User: The target is the luciferase-like monooxygenase from Neorhizobium sp. S3-V5DH.

Target sequence: MLLGAALTKQTAAWIGEWADGMVTVRKPMNEMKQMLEAFRTSGGAKKPLALQVQVSWAPTIDEARMAAWHEWRNAAVKPDLLAELKTPAEFDAASREVTLEEIDNFIPLITRGTELFDLVEECAACGFEEVYIHNVSRDQHGFMRFVAEQMFRPELRNG

Starting minibinder sequence: MRVRRRPSRPAFPSEDGEEVLYLEVRRRRGRRVFSYVSLSGRRRVVVEVSEDLSRESVRELVELFLELADERLERLRRRGRRGRLRIVYEVD

Computed backbone of the complex, before any changes:
């Protein structure tokens, strides 16, 4: 089984012609829907879909937001881009102010099990049968403990 | 454009509803990857963290998983549903 990796609808359309399925990363819903439609109409209508998702988990929403903001900043100022920035003004322009909506569209904030389950259901509703979740915050041990308690303790889920 | 070869899926329960609770500890490119895998119907949710976790943290998380899995399997049994536990732990 060969999965094509696609980040654009043009690549997704091409992959739909020959791949056994597609893997992509989470992006704003309108862009994701366009990409999925391109894959499905080009020959991928019944082929498997996998999604890679970054989340920011913390015990409190403020901690989760701060970790997401740091990850967004680091992604926006890549090492190759830093080598091209020659003045403090160019660096400041590249590090533009990030809104709460941009953070939420980039990295979902998770503090409760319901938020984790809603994310999984959103992905499934788009047709992703396989979802890979990674945490960007510092406390990976706490995140994995949280996940174990949410995923494997049935009384914490309705249904 | 990238082409990714995906490993064959492990044998999953039938769509008729055995739940499989998975724990994986694997080695990838010199790093230990710790994953919880939930398999229900056709859905596969994988939550992963790299080997950055200490050996003590990994042991504690494995013990927590085993405790929670036993509780969940017991509840499934009481409700007349089937479930099983599967663990993959790759040594160096």

Advisor: Every structure and binding outcome here is predicted, not measured.

User: The first trial is M1N/L68Y. The binder's Met1 rests on the target's Trp14 and Trp18, and its helical Leu68 on Ala148 and Glu149. Tell me whether this affects binding.

Advisor: It seems to: predicted binding weakens sharply, with no reliable placement of the binder. Asparagine may suit the tryptophans poorly, or tyrosine may crowd the target helix. The starting design remains the parent sequence.

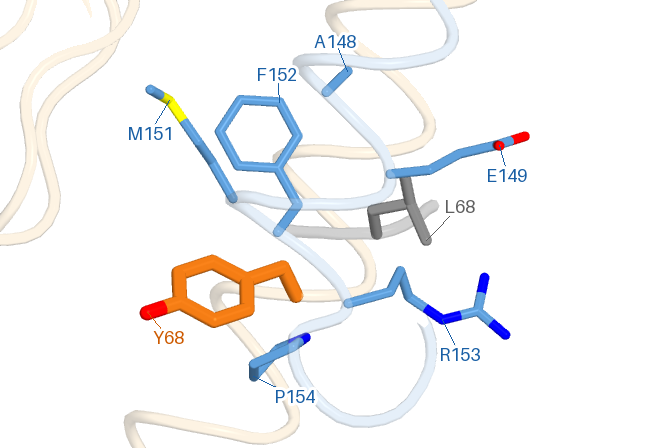
L68Y near the target's Ala148, Glu149 and Phe152, with the old side chain gray, the new one orange and target residues blue. Only one of the repeated predictions is pictured each time, with dashes for its possible hydrogen bonds; the discussion ignores those that don't recur across predictions.

User: What happens with V3I/F34L? The binder's loop residue Val3 touches the target's Leu2 and Trp18, and its strand residue Phe34 lies against Met144.

Advisor: Predicted binding stays about level, so neither substitution is kept. Ile3 retains Trp18, while Leu34 only grazes Met144. Both remain hydrophobic, and new contacts elsewhere, such as binder Glu51 with target Gln140, may offset the looser fit.

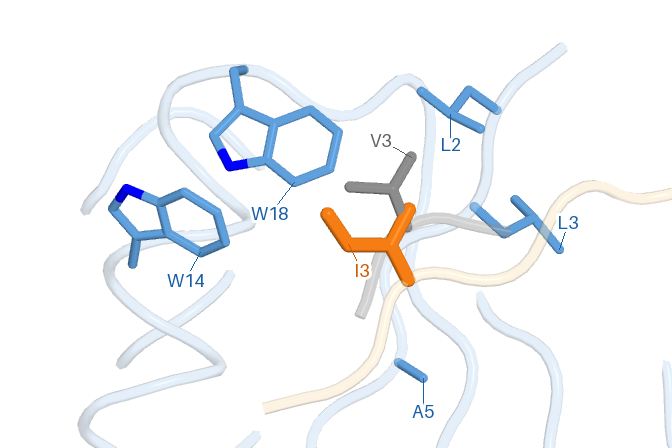
V3I beside the target's Leu2, Trp14 and Trp18.

User: Consider V3L/R44K/R72Y. Besides Val3, this changes the binder's Arg44, which pairs with a target strand and forms a salt bridge to Glu130, and its helical Arg72, which touches the target's Phe152 near Arg157. Does it raise, lower or preserve binding?

Advisor: It raises predicted binding and becomes the parent sequence. Leu3 touches the target's Trp18. Lys44 loses the salt bridge but keeps its backbone hydrogen bonds to Glu129 and Val131. Tyr72 lies against Phe152 and Pro154. Replacing a positive charge near Arg157 with a ring that suits this nonpolar patch plausibly helps, though no substitution is tested alone.

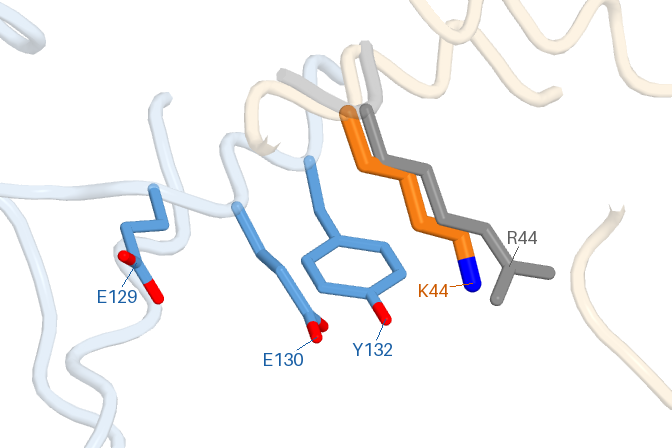
R44K beside the target's Glu129, Glu130 and Tyr132.

User: Evaluate L3F/V49L/R81G against the parent sequence. These are all binder loop positions: Leu3 touches the target's Trp18, Val49 meets Gln140 and Met144, and Arg81 has no lasting contact.

Advisor: It is predicted to underperform badly. Phe3 adds the target's Trp14, Leu49 keeps the same partners, and Gly81 stays clear. However, binder Ser57 loses its hydrogen bond to target His141, and Leu61 leaves Arg145. The larger Leu49 might nudge the binder helix away.

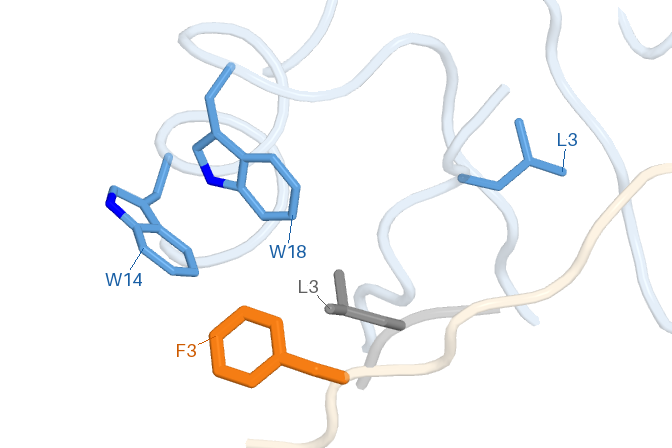
L3F beside the target's Trp14 and Trp18.

User: Tell me whether E51I/L53F/E60D affects binding. In a binder loop, Glu51 touches the target's Gln140 and Leu53 brushes it, while helical Glu60 hydrogen-bonds to His141.

Advisor: It seems to: modelled binding weakens greatly. Ile51 keeps the target's Gln140 and Phe53 reaches both Gln140 and His141, but the shorter Asp60 hardly reaches the histidine. Trading polar interactions for hydrophobic bulk may suit this polar patch poorly.

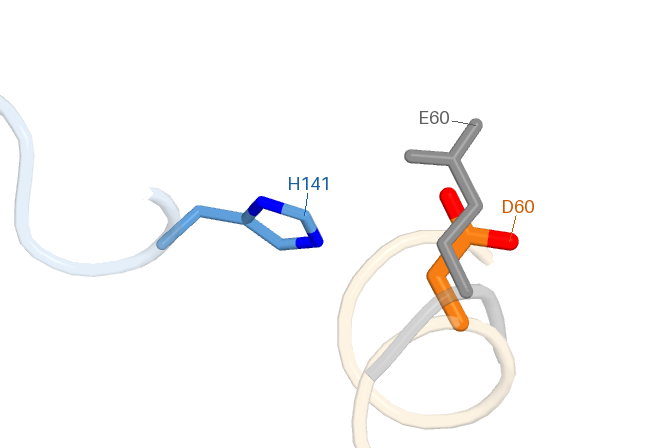
E60D beside the target's His141.

User: What happens with Y36R/E48D/F65E? The binder's strand residue Tyr36 covers the target's Met144, Val147, Ala148 and Met151 and hydrogen-bonds to the Met144 backbone. Its Glu48 bonds to the Ile133 backbone and His134, and its helical Phe65 touches Phe152.

Advisor: Predicted binding deteriorates severely, leaving no dependable model of the complex. Two aromatic rings become charges against a hydrophobic surface, which is probably costly. The shorter Asp48 could contribute too.

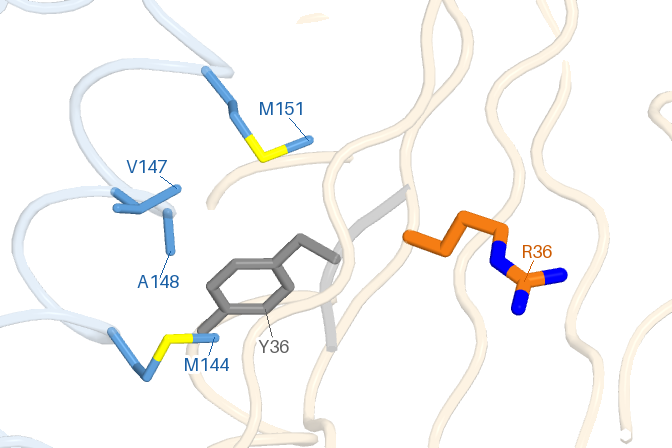
Y36R, overlaid on the parent pose, near the target's Met144, Val147, Ala148 and Met151.

User: Consider R6V/Y36E/V49T. The binder's loop residue Arg6 touches the target's Leu3 and bonds to the Met1 backbone, Tyr36 covers the helix around Met144, and Val49 meets Gln140 and Met144. Does it raise, lower or preserve binding?

Advisor: It lowers predicted binding drastically, and the binder's position becomes uncertain. Glu36 is a natural suspect, since it would put a carboxylate against nonpolar side chains.

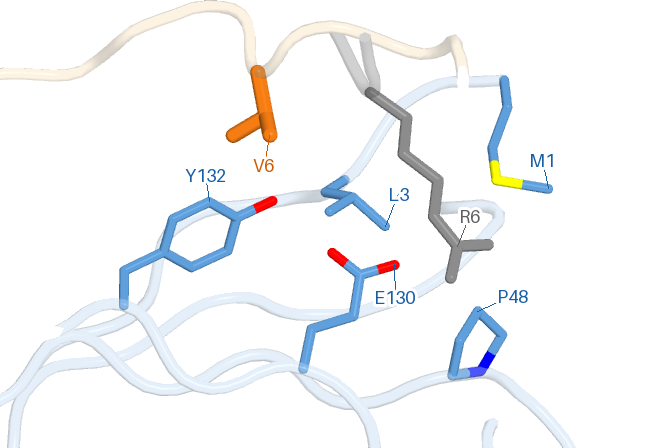
R6V, overlaid on the parent pose, near the target's Met1, Leu3 and Tyr132.

User: Evaluate E19Y/F34S/L53I. The binder's strand residue Glu19 forms a salt bridge with the target's Arg157, Phe34 lies on Met144, and Leu53 brushes Gln140.

Advisor: It is predicted to fall far below the parent sequence, without a trustworthy pose. Tyrosine cannot form that salt bridge, and serine is probably too small and polar to cover the target's Met144. Their effects cannot be separated from that of Ile53.

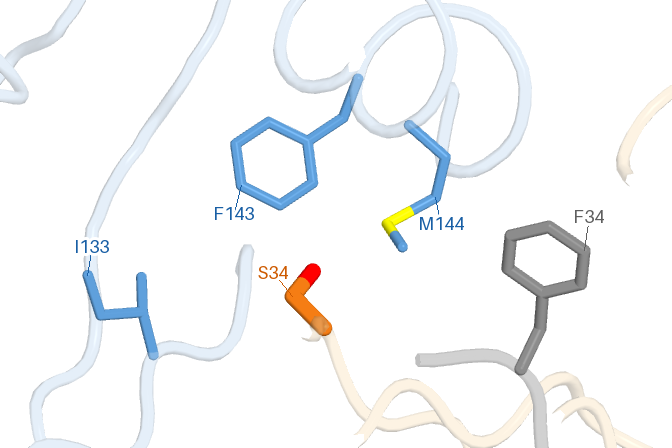
F34S, overlaid on the parent pose, near the target's Ile133, Phe143 and Met144.

User: Tell me whether F34W/R43E/R81E affects binding. The binder's Phe34 touches the target's Met144, its strand residue Arg43 forms a salt bridge with Glu121, and its Arg81 has no regular partner.

Advisor: It seems to: predicted binding weakens markedly, and no convincing complex emerges. Glu43 may be repelled by the target's Glu121 and Glu129, and tryptophan may be too large beside Met144.

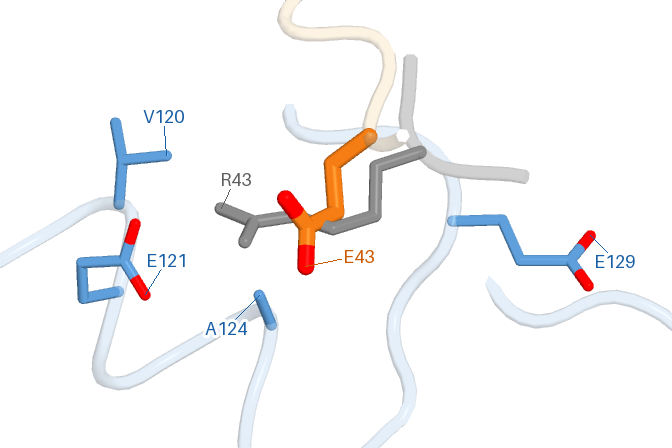
R43E near the target's Glu121, Ala124 and Glu129.

User: What happens with R6V/V49T alone? Again, the binder's Arg6 contacts the target's Met1 and Leu3, and its Val49 contacts Gln140 and Met144.

Advisor: Binding is predicted to improve, making this the parent sequence. Val6 has no lasting contact, Thr49 keeps the target's Met144, and binder Glu60 loses its hydrogen bond to His141. These contacts don't explain the gain. The comparison does single out Y36E as the cause of the earlier predicted collapse with this pair.

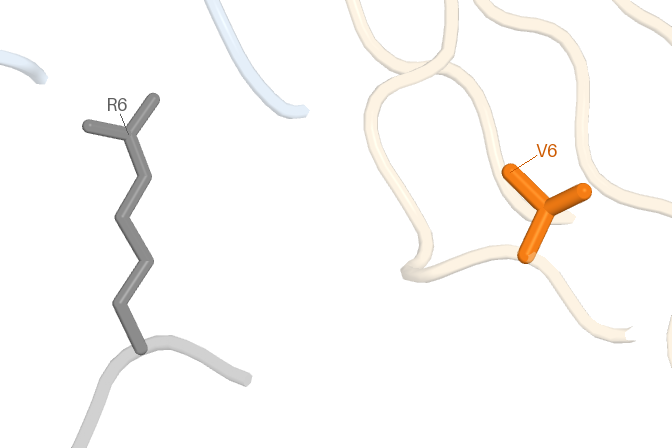
R6V, with the old binder overlaid on the new pose and no target residue close enough to draw.

User: Consider R9L/L21Y/R43L. The binder's loop residue Arg9 has no steady partner, its strand residue Leu21 touches the target's Phe152, and its Arg43 pairs with Glu121. Does it raise, lower or preserve binding?

Advisor: It raises predicted binding, and all three substitutions enter the parent sequence. Leu9 stays clear, Tyr21 spans the target's Met151 and Phe152, and Leu43 settles against Ala124 and Glu129. Broader nonpolar packing may outweigh the lost salt bridge, though the credit cannot be divided.

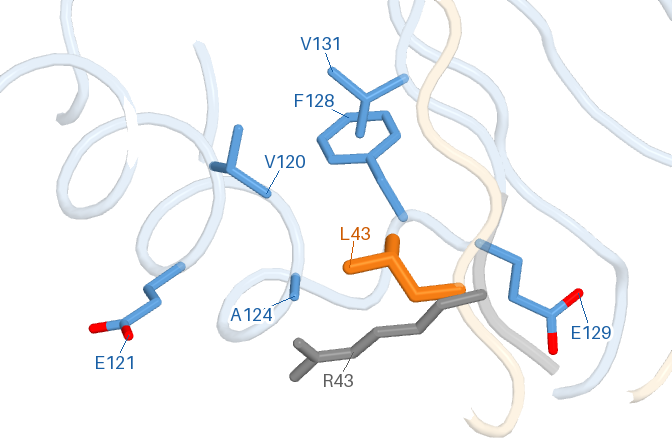
R43L near the target's Glu121, Ala124 and Glu129.

User: Evaluate E48R/A69D/Y72T. The binder's Glu48 hydrogen-bonds to the target's Ile133 backbone and His134. On the binder helix, Ala69 touches Phe152, and Tyr72 touches Phe152 and Pro154.

Advisor: It is predicted to underperform the parent sequence by a wide margin. Arg48 keeps the backbone bond and touches the target's Tyr132, but loses the hydrogen bond to His134. Asp69 leaves Phe152, Thr72 only skims it, and binder Tyr36 comes off Met144. Weaker hydrophobic packing on the target helix probably contributes.

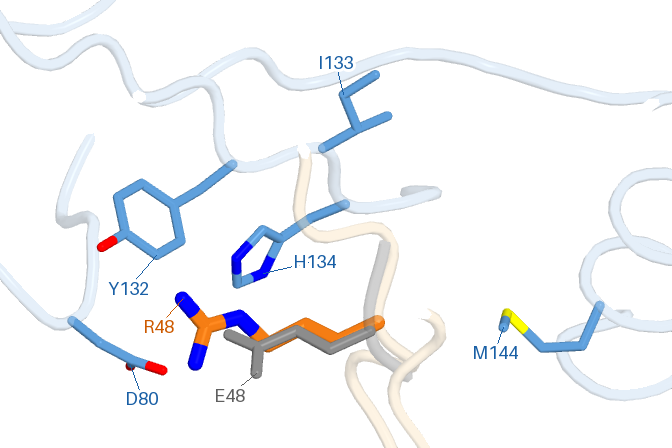
E48R beside the target's Tyr132, Ile133 and His134.

User: Tell me whether V46A/E60L/L61P affects binding. The binder's Val46 pairs with the target's Val131 and Ile133 and touches Tyr132. Its helical Glu60 meets His141, and Leu61 meets His141, Met144 and Arg145.

Advisor: It seems to: computed binding weakens steeply and the binder shifts. Ala46 keeps its contacts, but Leu60 loses the target's His141 and Pro61 retains only that residue. Binder Phe34 and Val47 also leave Met144. Proline cannot donate a backbone hydrogen bond and may distort the helix.

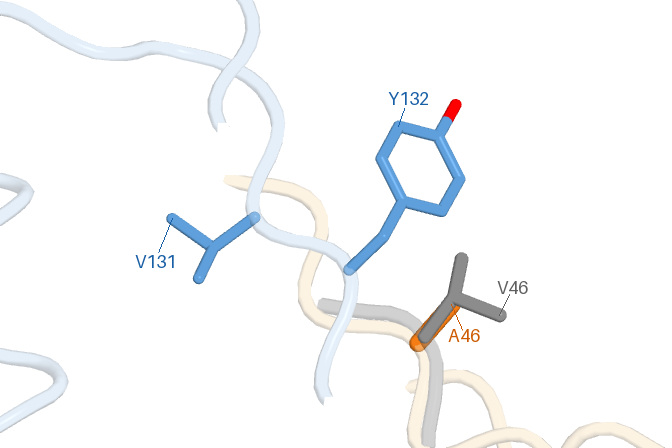
V46A beside the target's Val131 and Tyr132.

User: What happens with L64S/F65L/L68F? Along the binder helix, Leu64 touches the target's Arg145, Phe65 touches Phe152, and Leu68 meets Ala148, Glu149, Phe152 and Arg153.

Advisor: Predicted binding deteriorates greatly, with no credible placement. Shrinking two side chains while enlarging another probably spoils the fit between the helices. Both aromatics tried at position 68 appear in poor designs, though never alone.

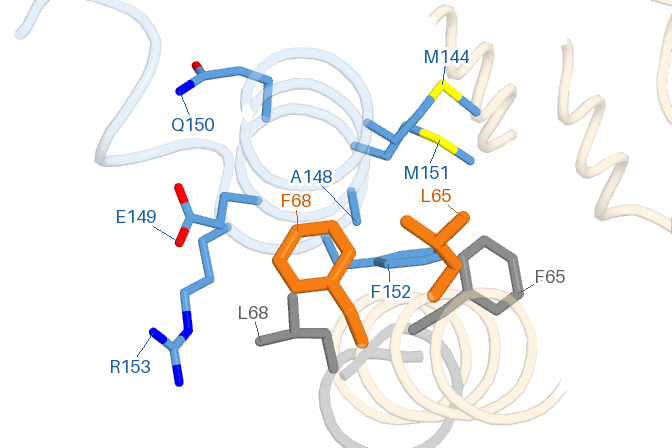
L68F and F65L, overlaid on the parent pose, near the target's Ala148, Glu149 and Phe152.

User: Consider P10E/V62A. Neither the binder's loop residue Pro10 nor its helical Val62 consistently touches the target. Does it raise, lower or preserve binding?

Advisor: It roughly preserves predicted binding, and the parent sequence stands. Both new residues stay off the interface, which probably explains the tolerance. Binder Phe65 gains a contact with target Met151 without evident benefit.

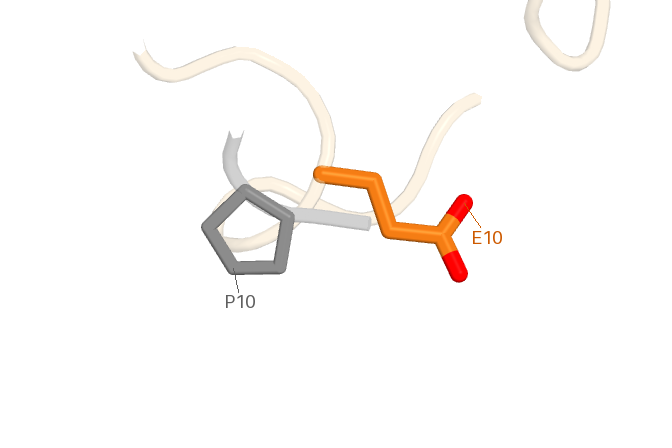
P10E, with no target residue close enough to draw.

User: Evaluate F34N/K44R/E48K. The binder's Phe34 covers the target's Met144, Lys44 pairs with the strand around Glu130, and Glu48 bonds to Ile133 and His134.

Advisor: It is predicted to do far worse than the parent sequence, and its pose is unresolved. Arg44 was compatible with the starting interface, so the likelier causes are polar Asn34 beside the target's Met144 and Lys48, which cannot accept a side-chain hydrogen bond from His134.

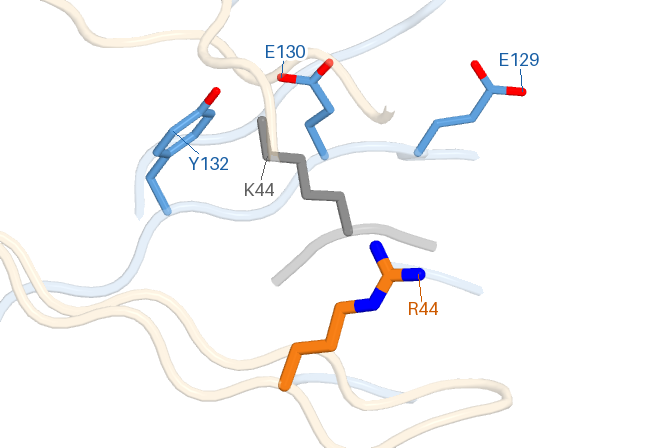
K44R, overlaid on the parent pose, near the target's Glu129, Glu130 and Tyr132.

User: Tell me whether V33A/F34R affects binding. The binder's Val33 has no persistent target contact, while neighboring Phe34 rests on the target's Met144.

Advisor: It seems to: predicted binding weakens dramatically, and the binder finds no settled position. A charge against the methionine is the likelier problem, although alanine could also destabilize the binder's strand.

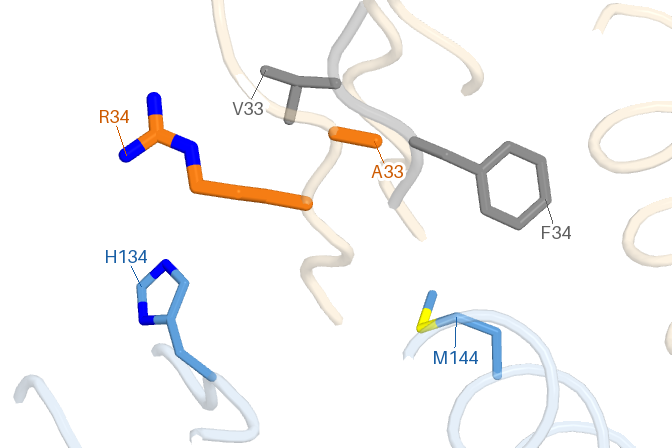
F34R and V33A, overlaid on the parent pose, near the target's His134 and Met144.

User: What happens with L43T/T49L/A69Y? The binder's Leu43 touches the target's Ala124 and Glu129, Thr49 touches Met144, and Ala69 touches Phe152.

Advisor: Predicted binding deteriorates substantially. Thr43 makes only glancing contacts, Leu49 adds the target's Gln140, and Tyr69 keeps Phe152. Binder Ser50 loses its hydrogen bonds to Asn135 and Gln140. As in the other trial with Leu49, binder Leu61 leaves Arg145, hinting that leucine crowds this junction.

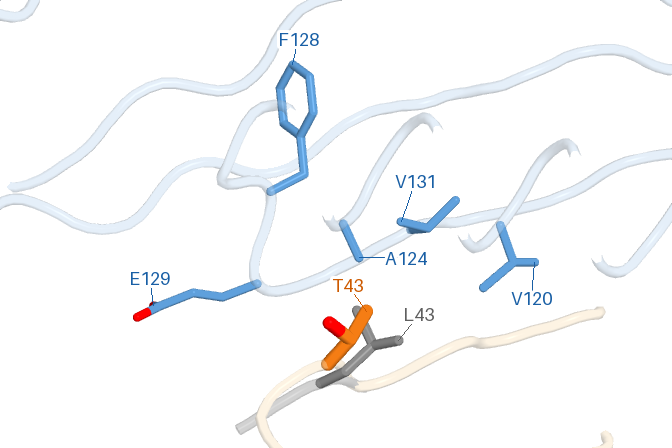
L43T near the target's Ala124, Phe128, Glu129 and Val131.

User: Which design is best overall?

Advisor: The one carrying V3L/R6V/R9L/L21Y/R43L/R44K/V49T/R72Y. It is predicted to bind far better than the starting design, with a confidently modelled interface.

Final sequence: MRLRRVPSLPAFPSEDGEEVYYLEVRRRRGRRVFSYVSLSGRLKVVVETSEDLSRESVRELVELFLELADEYLERLRRRGRRGRLRIVYEVD

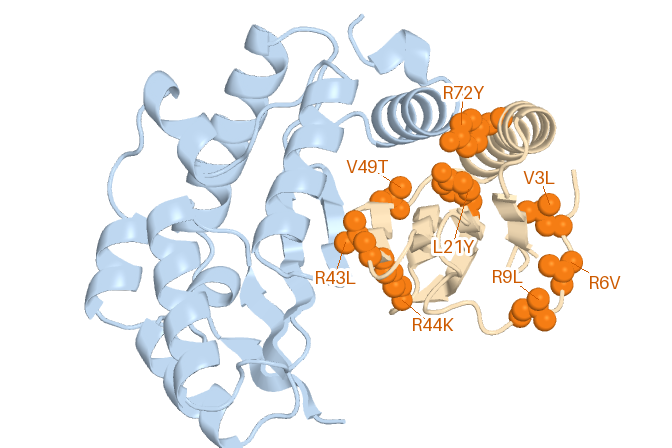
The final complex, with the target pale blue, the binder pale orange and side chains that differ from the start as orange spheres.

User: What does this target want from a binder?

Advisor: The predictions favor a strand whose residues Lys44, Val46 and Glu48 pair through their backbones with the target's Glu129, Val131 and Ile133. Beside it, they favor hydrophobic cover for the target helix: the binder's Phe34, Tyr36, Val47 and Leu61 around Met144, and its Tyr21, Phe65, Leu68 and Tyr72 around Phe152.

At the edges, they favor leucine at binder position 43, a compact residue such as threonine at 49, and hydrogen-bonding side chains at 48, 50 and 57, facing the target's His134, Gln140 and His141. The salt bridges from binder positions 43 and 44 appear dispensable.

The clearest thing to avoid is glutamate in place of binder Tyr36. With less certainty, because substitutions come in groups, the predictions also disfavor polar residues or tryptophan at 34, negative charge at 43, positive charge at 48, leucine at 49, proline at 61 and aromatics at 68.